# Reworking a nanobody against a *Gilliamella* leucine-rich repeat protein, change by change

The target here was a leucine-rich repeat protein from *Gilliamella*, possibly a single domain of a longer chain. Repeats of this family stack side by side, so their strands line up into a continuous surface. The binder was a nanobody.

Target sequence: MEKFIILLKKKGINYFIKNNKIIIDGNVDLYHTNIKALPNNLSISGHLNLAHSHIEELPQNLVIGGNLNLSYTHIQTLPDNLSVGGDLYLAYSDIKTLPNTFFVEEI

Starting binder sequence: DVQLQASGGGSVQAGGSLRLSCVASQNIFEDFLSGWYRQVPGSQRERVALIHFSYKSYAGSVEGRFTISRDNAKNSIYLQMNNLKPEDSAVYYCRATDGNNYWGQGTQVTVSS

Predicted starting complex, target first:
Amino acid sequence: MEKFIILLKKKGINYFIKNNKIIIDGNVDLYHTNIKALPNNLSISGHLNLAHSHIEELPQNLVIGGNLNLSYTHIQTLPDNLSVGGDLYLAYSDIKTLPNTFFVEEI
Amino acid sequence: DVQLQASGGGSVQAGGSLRLSCVASQNIFEDFLSGWYRQVPGSQRERVALIHFSYKSYAGSVEGRFTISRDNAKNSIYLQMNNLKPEDSAVYYCRATDGNNYWGQGTQVTVSS
Repeated sequence: MEKFIILLKKKGINYFIKNNKIIIDGNVDLYHTNIKALPNNLSISGHLNLAHSHIEELPQNLVIGGNLNLSYTHIQTLPDNLSVGGDLYLAYSDIKTLPNTFFVEEI
Repeated sequence: DVQLQASGGGSVQAGGSLRLSCVASQNIFEDFLSGWYRQVPGSQRERVALIHFSYKSYAGSVEGRFTISRDNAKNSIYLQMNNLKPEDSAVYYCRATDGNNYWGQGTQVTVSS
């Protein structure tokens, strides 16, 4: 939680909190950052770029309106209730299987 | 439990317009990722338009012709479909998600030459 908020402030990304959700009405670019985790109940209306980050897992109830880029990460699993409105990029990740319950447009 | 009800489908000639509505049983469109999908028999369901807070996106094939909107007071989202083409014929579904997926029933859109 605190590392993510600090990183948002450092990048000048506005957020607000509603009903225990962290909400960002825009894109979030965390390309090539050292971030290892994201808070639960995160909603991002636009694109989320985590390519070349140190992300280890995705939180529960993650909602991304646009594309989600997980390329060149060591992430191994995706949560069952991941929602991605656009494309999901997994090139050179450690993902072996996709959860049965999430919906994405293209992988 | 969340329930979605889509309506507004019908038959029109090419070049015509239709407006789809999706009403939710709870106030969810304010913060759920929501939108419209369509499916032709034998094909996969495809994304048409999405809305989440101020963010909107459209499939390239409908951009400039279709407009998604939301009315939080009516717990509803809409799809205004202008300059309809025969290839827009499909069953249209509304969807909302907070991690869990909620789908409406389909509403048939038929565009004749």

In the starting model, CDR1 and CDR2 did most of the work. From CDR1, the binder's E30 and D31 formed salt bridges with the target's K18 and K21, while L33 rested against V63 and G65. In CDR2, F53 sat against F16, I23 and D25, S54 hydrogen-bonded to D25, H52 hydrogen-bonded to S45, Y55 covered S45 and G46, and L50 met G85. CDR3 added a hydrogen bond from T97 to S83. Two framework residues reached the far end of the target: Y37 touched F103, and R47 paired with E105.

Structures and binding verdicts alike were computed from modelled interfaces, not measured. Each candidate below was compared with the template, meaning the best design up to that point.

## S54D

Once S54D was introduced, the predicted interaction between binder and target weakened. S54, in CDR2, had hydrogen-bonded to the target's D25 through both its backbone and its side chain. The model could not place D54 reliably, so its new contacts can't be read. A likely reason is charge: aspartate put a second negative group beside an acidic residue. The template stayed as it was.

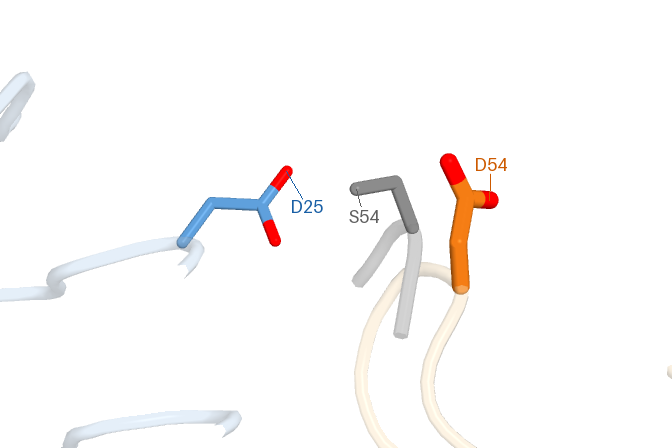
S54D in close-up, old side chain gray and new one orange, with the target's D25 in blue. In every panel, a dashed line is a polar contact in that particular model; the text goes by what most predictions agree on, which may be fewer bonds.

## R95V

R95V, within the binding region of the binder, was predicted to favor binding to the target. R95, in CDR3, had only brushed the target's S83 and F103. V95 settled against F103, and the binder's L50 and T97 now touched that phenylalanine too. The inference is that a nonpolar side chain suited this aromatic neighbor better than a charged one. R95V was carried forward into the template.

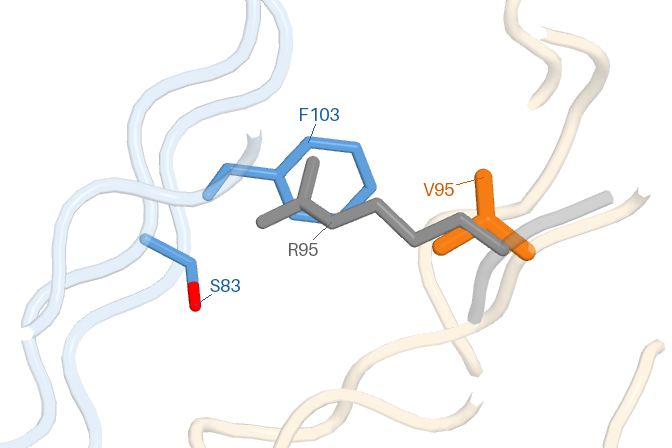
R95V in close-up, with the target's S83 and F103.

## S54L

With S54L applied to the binder, binding was predicted to go down, and by a lot. The template's S54 still held D25 with backbone and side-chain hydrogen bonds. L54 had no dependable placement in the model. Leucine is bulkier than serine and has no polar group in its side chain, so it could not replace the side-chain hydrogen bond to D25, which probably contributed to the loss. The change was dropped.

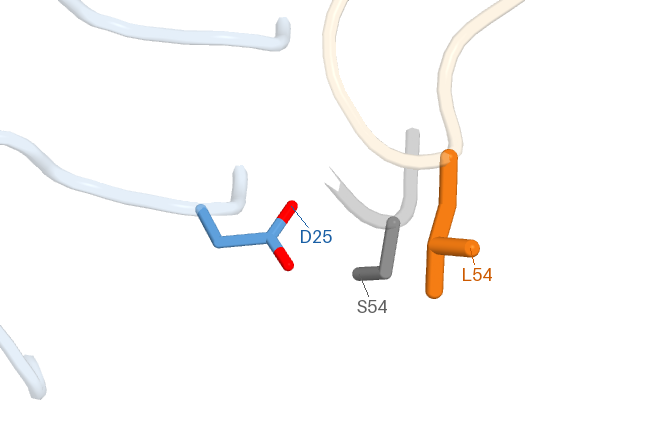
S54L in close-up, with the target's D25.

## L33K and N101W

What L33K and N101W together did to predicted binding was weaken it severely. L33, in CDR1, had been in contact with the target's V63, G65 and F103. N101, in CDR3, had only grazed S83, T101 and F102. Neither new side chain was placed with confidence. Putting a charged lysine where leucine had met V63 and F103 looks unfavorable, but the tryptophan arrived at the same time, so the blame can't be divided. The template was kept.

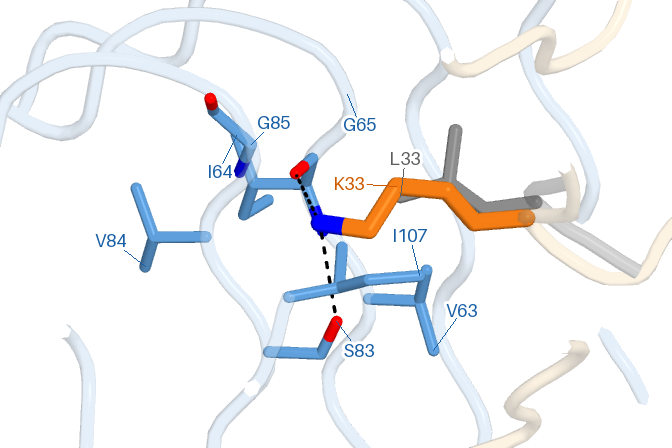
L33K in close-up, with the target's V63, I64, G65, S83, V84, G85 and I107.

## L33I and S54D

It would seem from the prediction that L33I and S54D together left affinity for the target much lower. L33 had been touching V63, G65 and F103, and S54 had been hydrogen-bonded to D25. The model was unsure of both replacements. S54D had already been unfavorable alone, in the earlier template, and the same clash of charge with D25 may have applied here. What L33I contributed remained unknown. Neither change was kept.

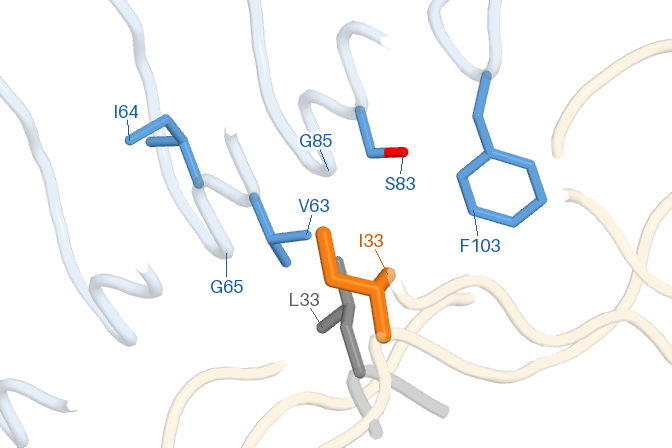
L33I in close-up, with the target's V63, I64, G65, S83, G85 and F103.

## E30N

Once E30N was introduced, the predicted interaction between binder and target persisted essentially unaltered. E30, in CDR1, had formed a salt bridge with the target's K18. Asparagine has no charge, so that bridge was gone, and N30 only skimmed the lysine. The salt bridge therefore seems to have added little to the prediction, perhaps because D31 next door still offered negative charge to this lysine-bearing patch. With no gain, the template did not change.

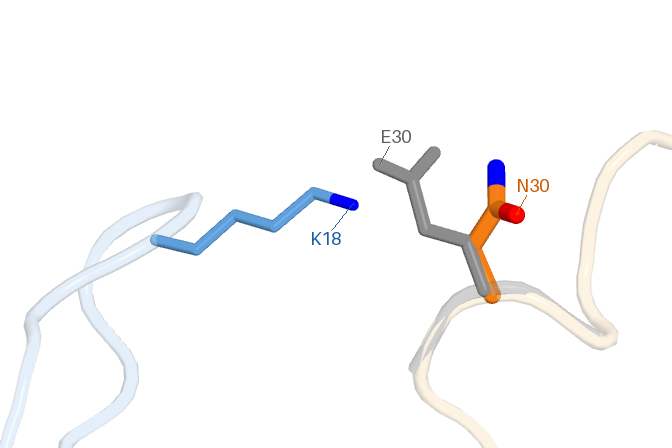
E30N in close-up, with the target's K18.

## T97S

T97S, within the binding region of the binder, was predicted to have a neutral influence on binding to the target. T97, in CDR3, had hydrogen-bonded to S83 and touched F103. S97 kept the hydrogen bond but lost the phenylalanine, and L50 lost its contact with F103 as well. In return, F53 reached S45, Y55 reached G65, and N101 hydrogen-bonded to S83. Serine keeps threonine's hydroxyl, which fits the unchanged hydrogen bond, and the other gains and losses may have balanced out. The template kept its threonine.

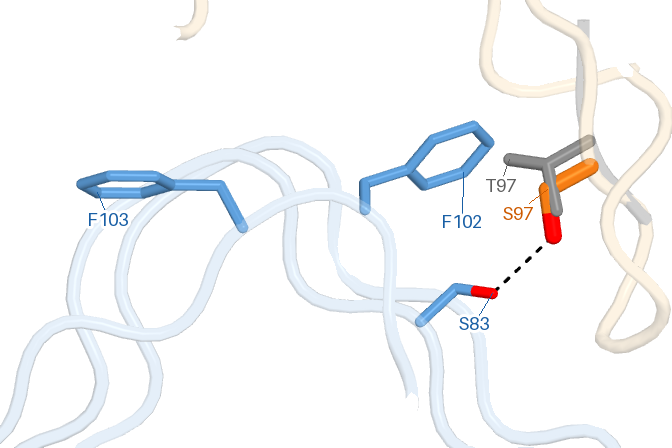
T97S in close-up, with the target's S83, F102 and F103.

## Y55V

With Y55V applied to the binder, binding was predicted to go far down. Y55, in CDR2, had lain against the target's S45 and G46. V55 could not be positioned with any certainty. Valine is much smaller than tyrosine and has no aromatic ring, so it probably covered this stretch of the target poorly. The change was not adopted.

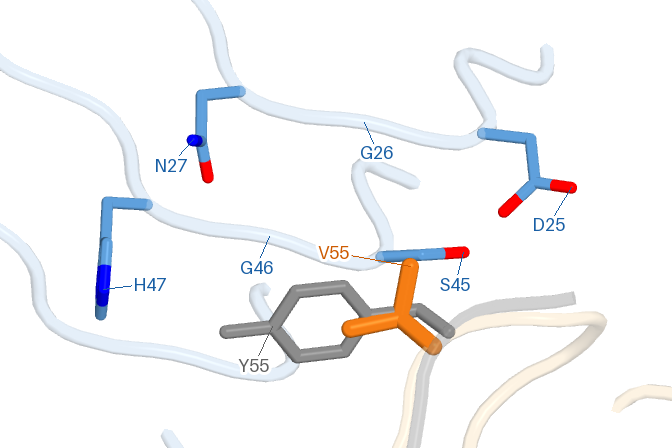
Y55V in close-up, with the target's D25, G26, N27, S45, G46 and H47.

## Y55Q

What Y55Q did to predicted binding was weaken it, again by a wide margin. The starting point was the same tyrosine against S45 and G46, and the modelled position of Q55 was not trustworthy. Glutamine is polar and longer than valine, yet it fared no better in kind. What the two replacements had in common was the missing aromatic ring, which is the likeliest explanation. Y55 stayed in the template.

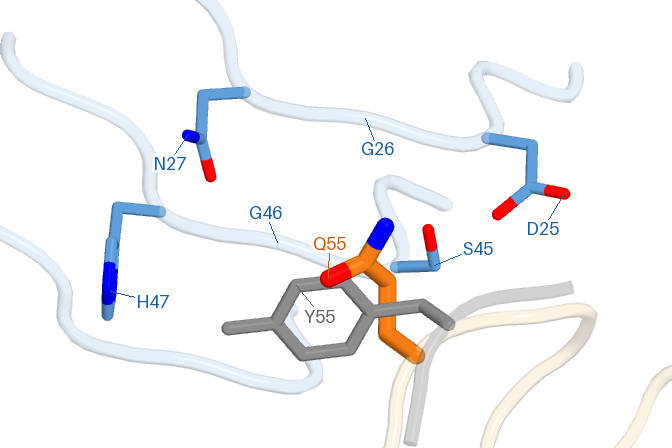
Y55Q in close-up, with the target's D25, G26, N27, S45, G46 and H47.

## F32I and L33A

It would seem from the prediction that F32I and L33A together left affinity for the target much lower. Both positions are in CDR1. F32 had only brushed the target's K21, while L33 had touched V63, G65 and F103. Neither new residue had a clear placement. Alanine offers much less nonpolar surface than leucine, so the loss at 33 may have mattered more, but this pair could not prove it. The template was unchanged.

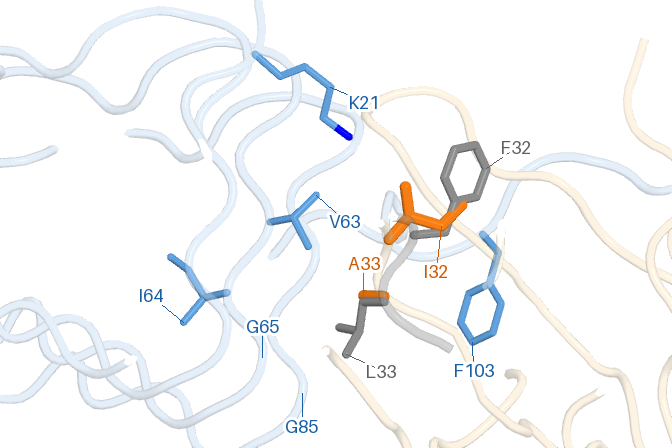
L33A and F32I in close-up, with the target's K21, V63, I64, G65, G85 and F103.

## H52F

Once H52F was introduced, the predicted interaction between binder and target strengthened greatly. H52, in CDR2, had touched S43 and S45 and hydrogen-bonded to S45 through backbone and side chain. F52 no longer showed those hydrogen bonds, but it covered I44 and V63 as well as the two serines. Nearby, F53 picked up S45 and Y55 picked up G65. A nonpolar aromatic ring probably suited the isoleucine and valine better than histidine did. H52F joined R95V in the template.

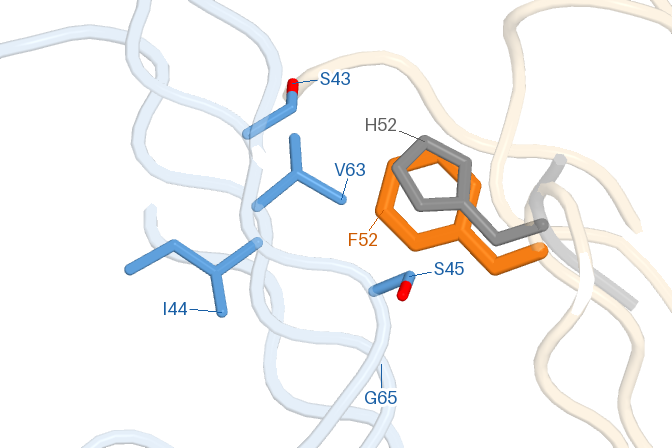
H52F in close-up, with the target's S43, I44, S45, V63 and G65.

## F52V

F52V, within the binding region of the binder, was predicted to disfavor binding to the target strongly. The template's F52 had been spread over S43, I44, S45 and V63. V52 was not confidently placed. Valine is nonpolar too, so greasiness alone was evidently not enough, and its smaller size probably left part of this surface uncovered. The phenylalanine stayed.

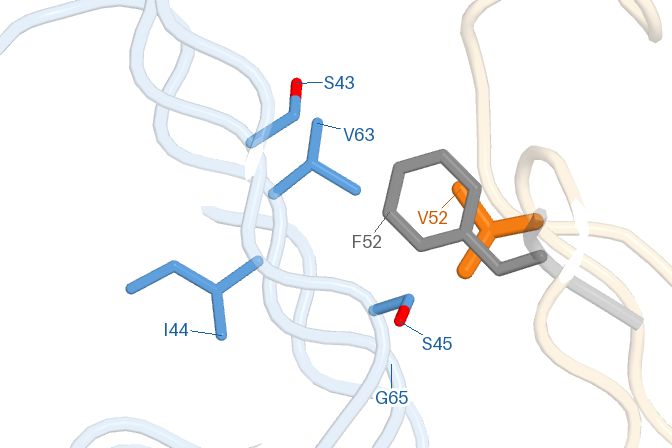
F52V in close-up, with the target's S43, I44, S45, V63 and G65.

## F52W

With F52W applied to the binder, binding was predicted to go down steeply. The same four target residues, S43, I44, S45 and V63, had been covered by F52, and the model gave no firm position for W52. Tryptophan is aromatic but larger than phenylalanine, so there may have been too little room for it. The template again kept F52.

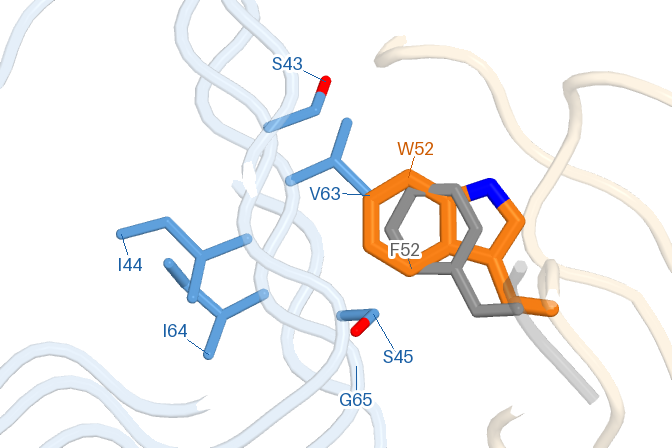
F52W in close-up, with the target's S43, I44, S45, V63, I64 and G65.

## D31E

What D31E did to predicted binding was leave it about as it was. In the current template, D31 of CDR1 touched the target's K18 and formed a salt bridge with it. E31 did both as well. Glutamate carries the same negative charge on a slightly longer side chain, which fits the flat result. The aspartate was retained.

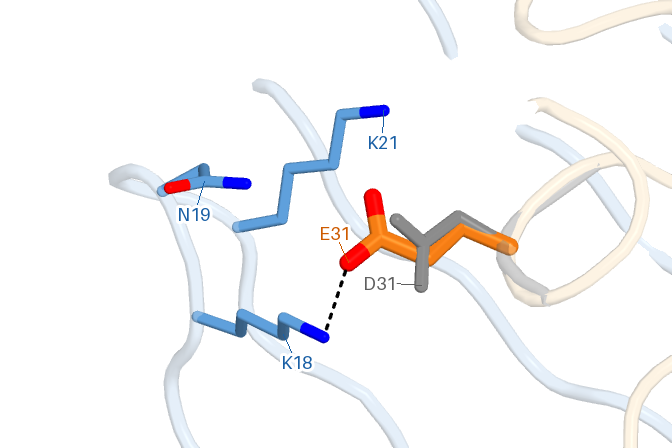
D31E in close-up, with the target's K18, N19 and K21.

## Y55F

It would seem from the prediction that Y55F left affinity for the target about where it was. Y55 now touched S45, G46, G65 and G66, and F55 touched the same four. The only group removed was the hydroxyl, so the ring appears to have been the part that counted. The template kept its tyrosine.

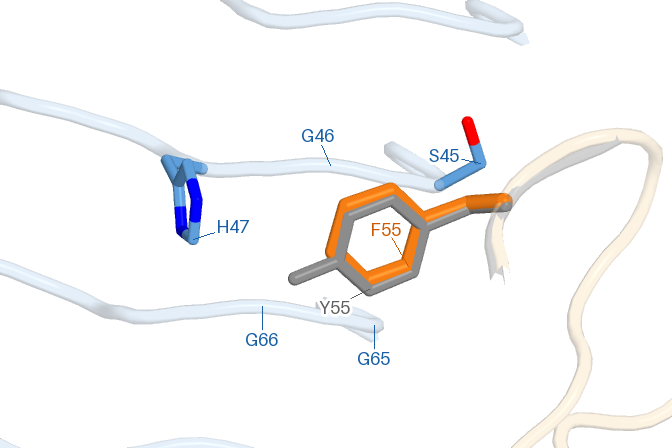
Y55F in close-up, with the target's S45, G46, H47, G65 and G66.

## A96V

Once A96V was introduced, the predicted interaction between binder and target weakened. A96, in CDR3, had no lasting contact with the target, and neither did V96. The visible difference was next door, where T97 lost its hydrogen bond to S83. The bulkier valine may have disturbed its neighbor, though the contacts explain this result only thinly. The change was set aside.

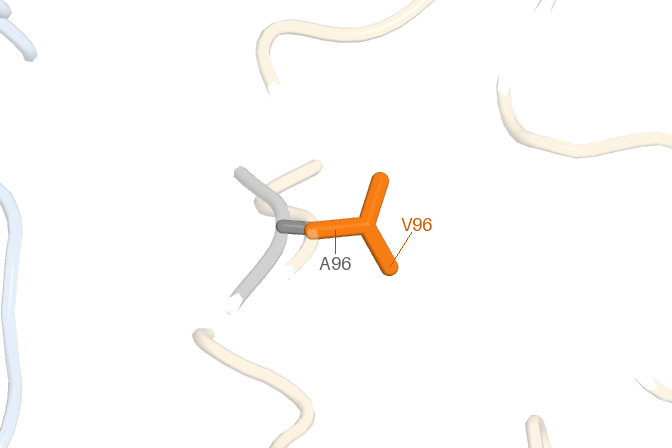
A96V in close-up, with no target residue near enough to be drawn.

## F53Y and G99Q

F53Y and G99Q, both within the binding region of the binder, were together predicted to favor binding to the target. In CDR2, Y53 kept every contact F53 had made, with F16, I23, D25 and S45. In CDR3, G99 had only brushed V63, N81 and S83, whereas Q99 settled against N61. Glutamine gave a polar partner to a polar residue, which may have helped, but the two changes were never separated. The gain came even though T97 lost its hydrogen bond to S83, so that bond was not essential here. Both changes entered the template.

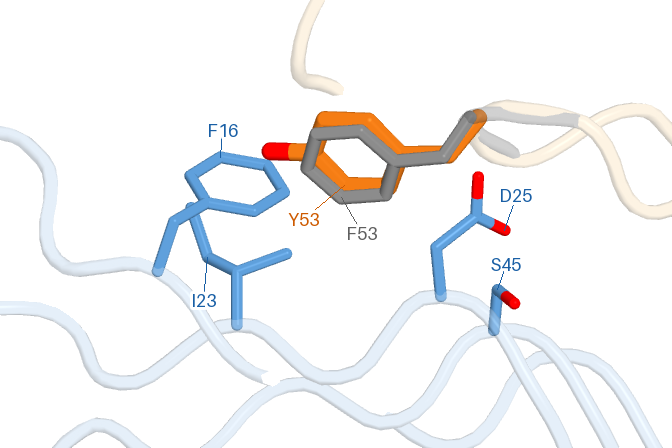
F53Y in close-up, with the target's F16, I23, D25 and S45.

## The final design

The last template was the overall best, predicted to bind far better than the starting design. It carried R95V, H52F, F53Y and G99Q.

Final binder sequence: DVQLQASGGGSVQAGGSLRLSCVASQNIFEDFLSGWYRQVPGSQRERVALIFYSYKSYAGSVEGRFTISRDNAKNSIYLQMNNLKPEDSAVYYCVATDQNNYWGQGTQVTVSS

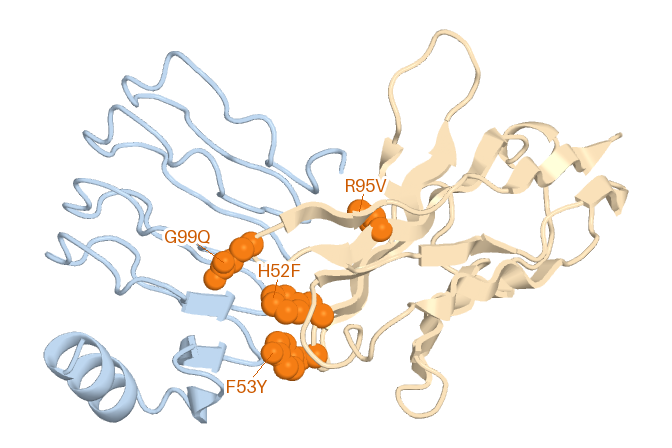
The whole final complex, target pale blue and binder pale orange, with the side chains that differ from the start as orange spheres.

## What this target wanted from a binder

The predictions favored a CDR2-centered interface. Position 52 was the most exacting: phenylalanine over S43, I44, S45 and V63 was much preferred to histidine, valine or tryptophan. Position 55 needed an aromatic ring over S45, G46, G65 and G66. Tyrosine and phenylalanine were equivalent, while valine and glutamine were poor. Position 53 worked with an aromatic side chain against F16, I23, D25 and S45, though whether tyrosine beat phenylalanine was never isolated. At 54, serine beside D25 was favored over both aspartate and leucine.

In CDR1, negative charge faced K18. Aspartate and glutamate were interchangeable at 31, and losing the charge at 30 cost little. Leucine at 33, against V63 and G65, was the cautious choice: lysine, isoleucine and alanine all appeared in much weaker candidates, but always alongside another change.

In CDR3, valine was favored over arginine at 95, although its contact with F103 was no longer among the steady ones in the final model. Alanine was favored over valine at 96, and serine could stand in for threonine at 97. Glutamine at 99, near N61, was promising but unproven alone.

The things to avoid were acid beside D25, a residue without a ring at 55, and anything smaller or larger than phenylalanine at 52.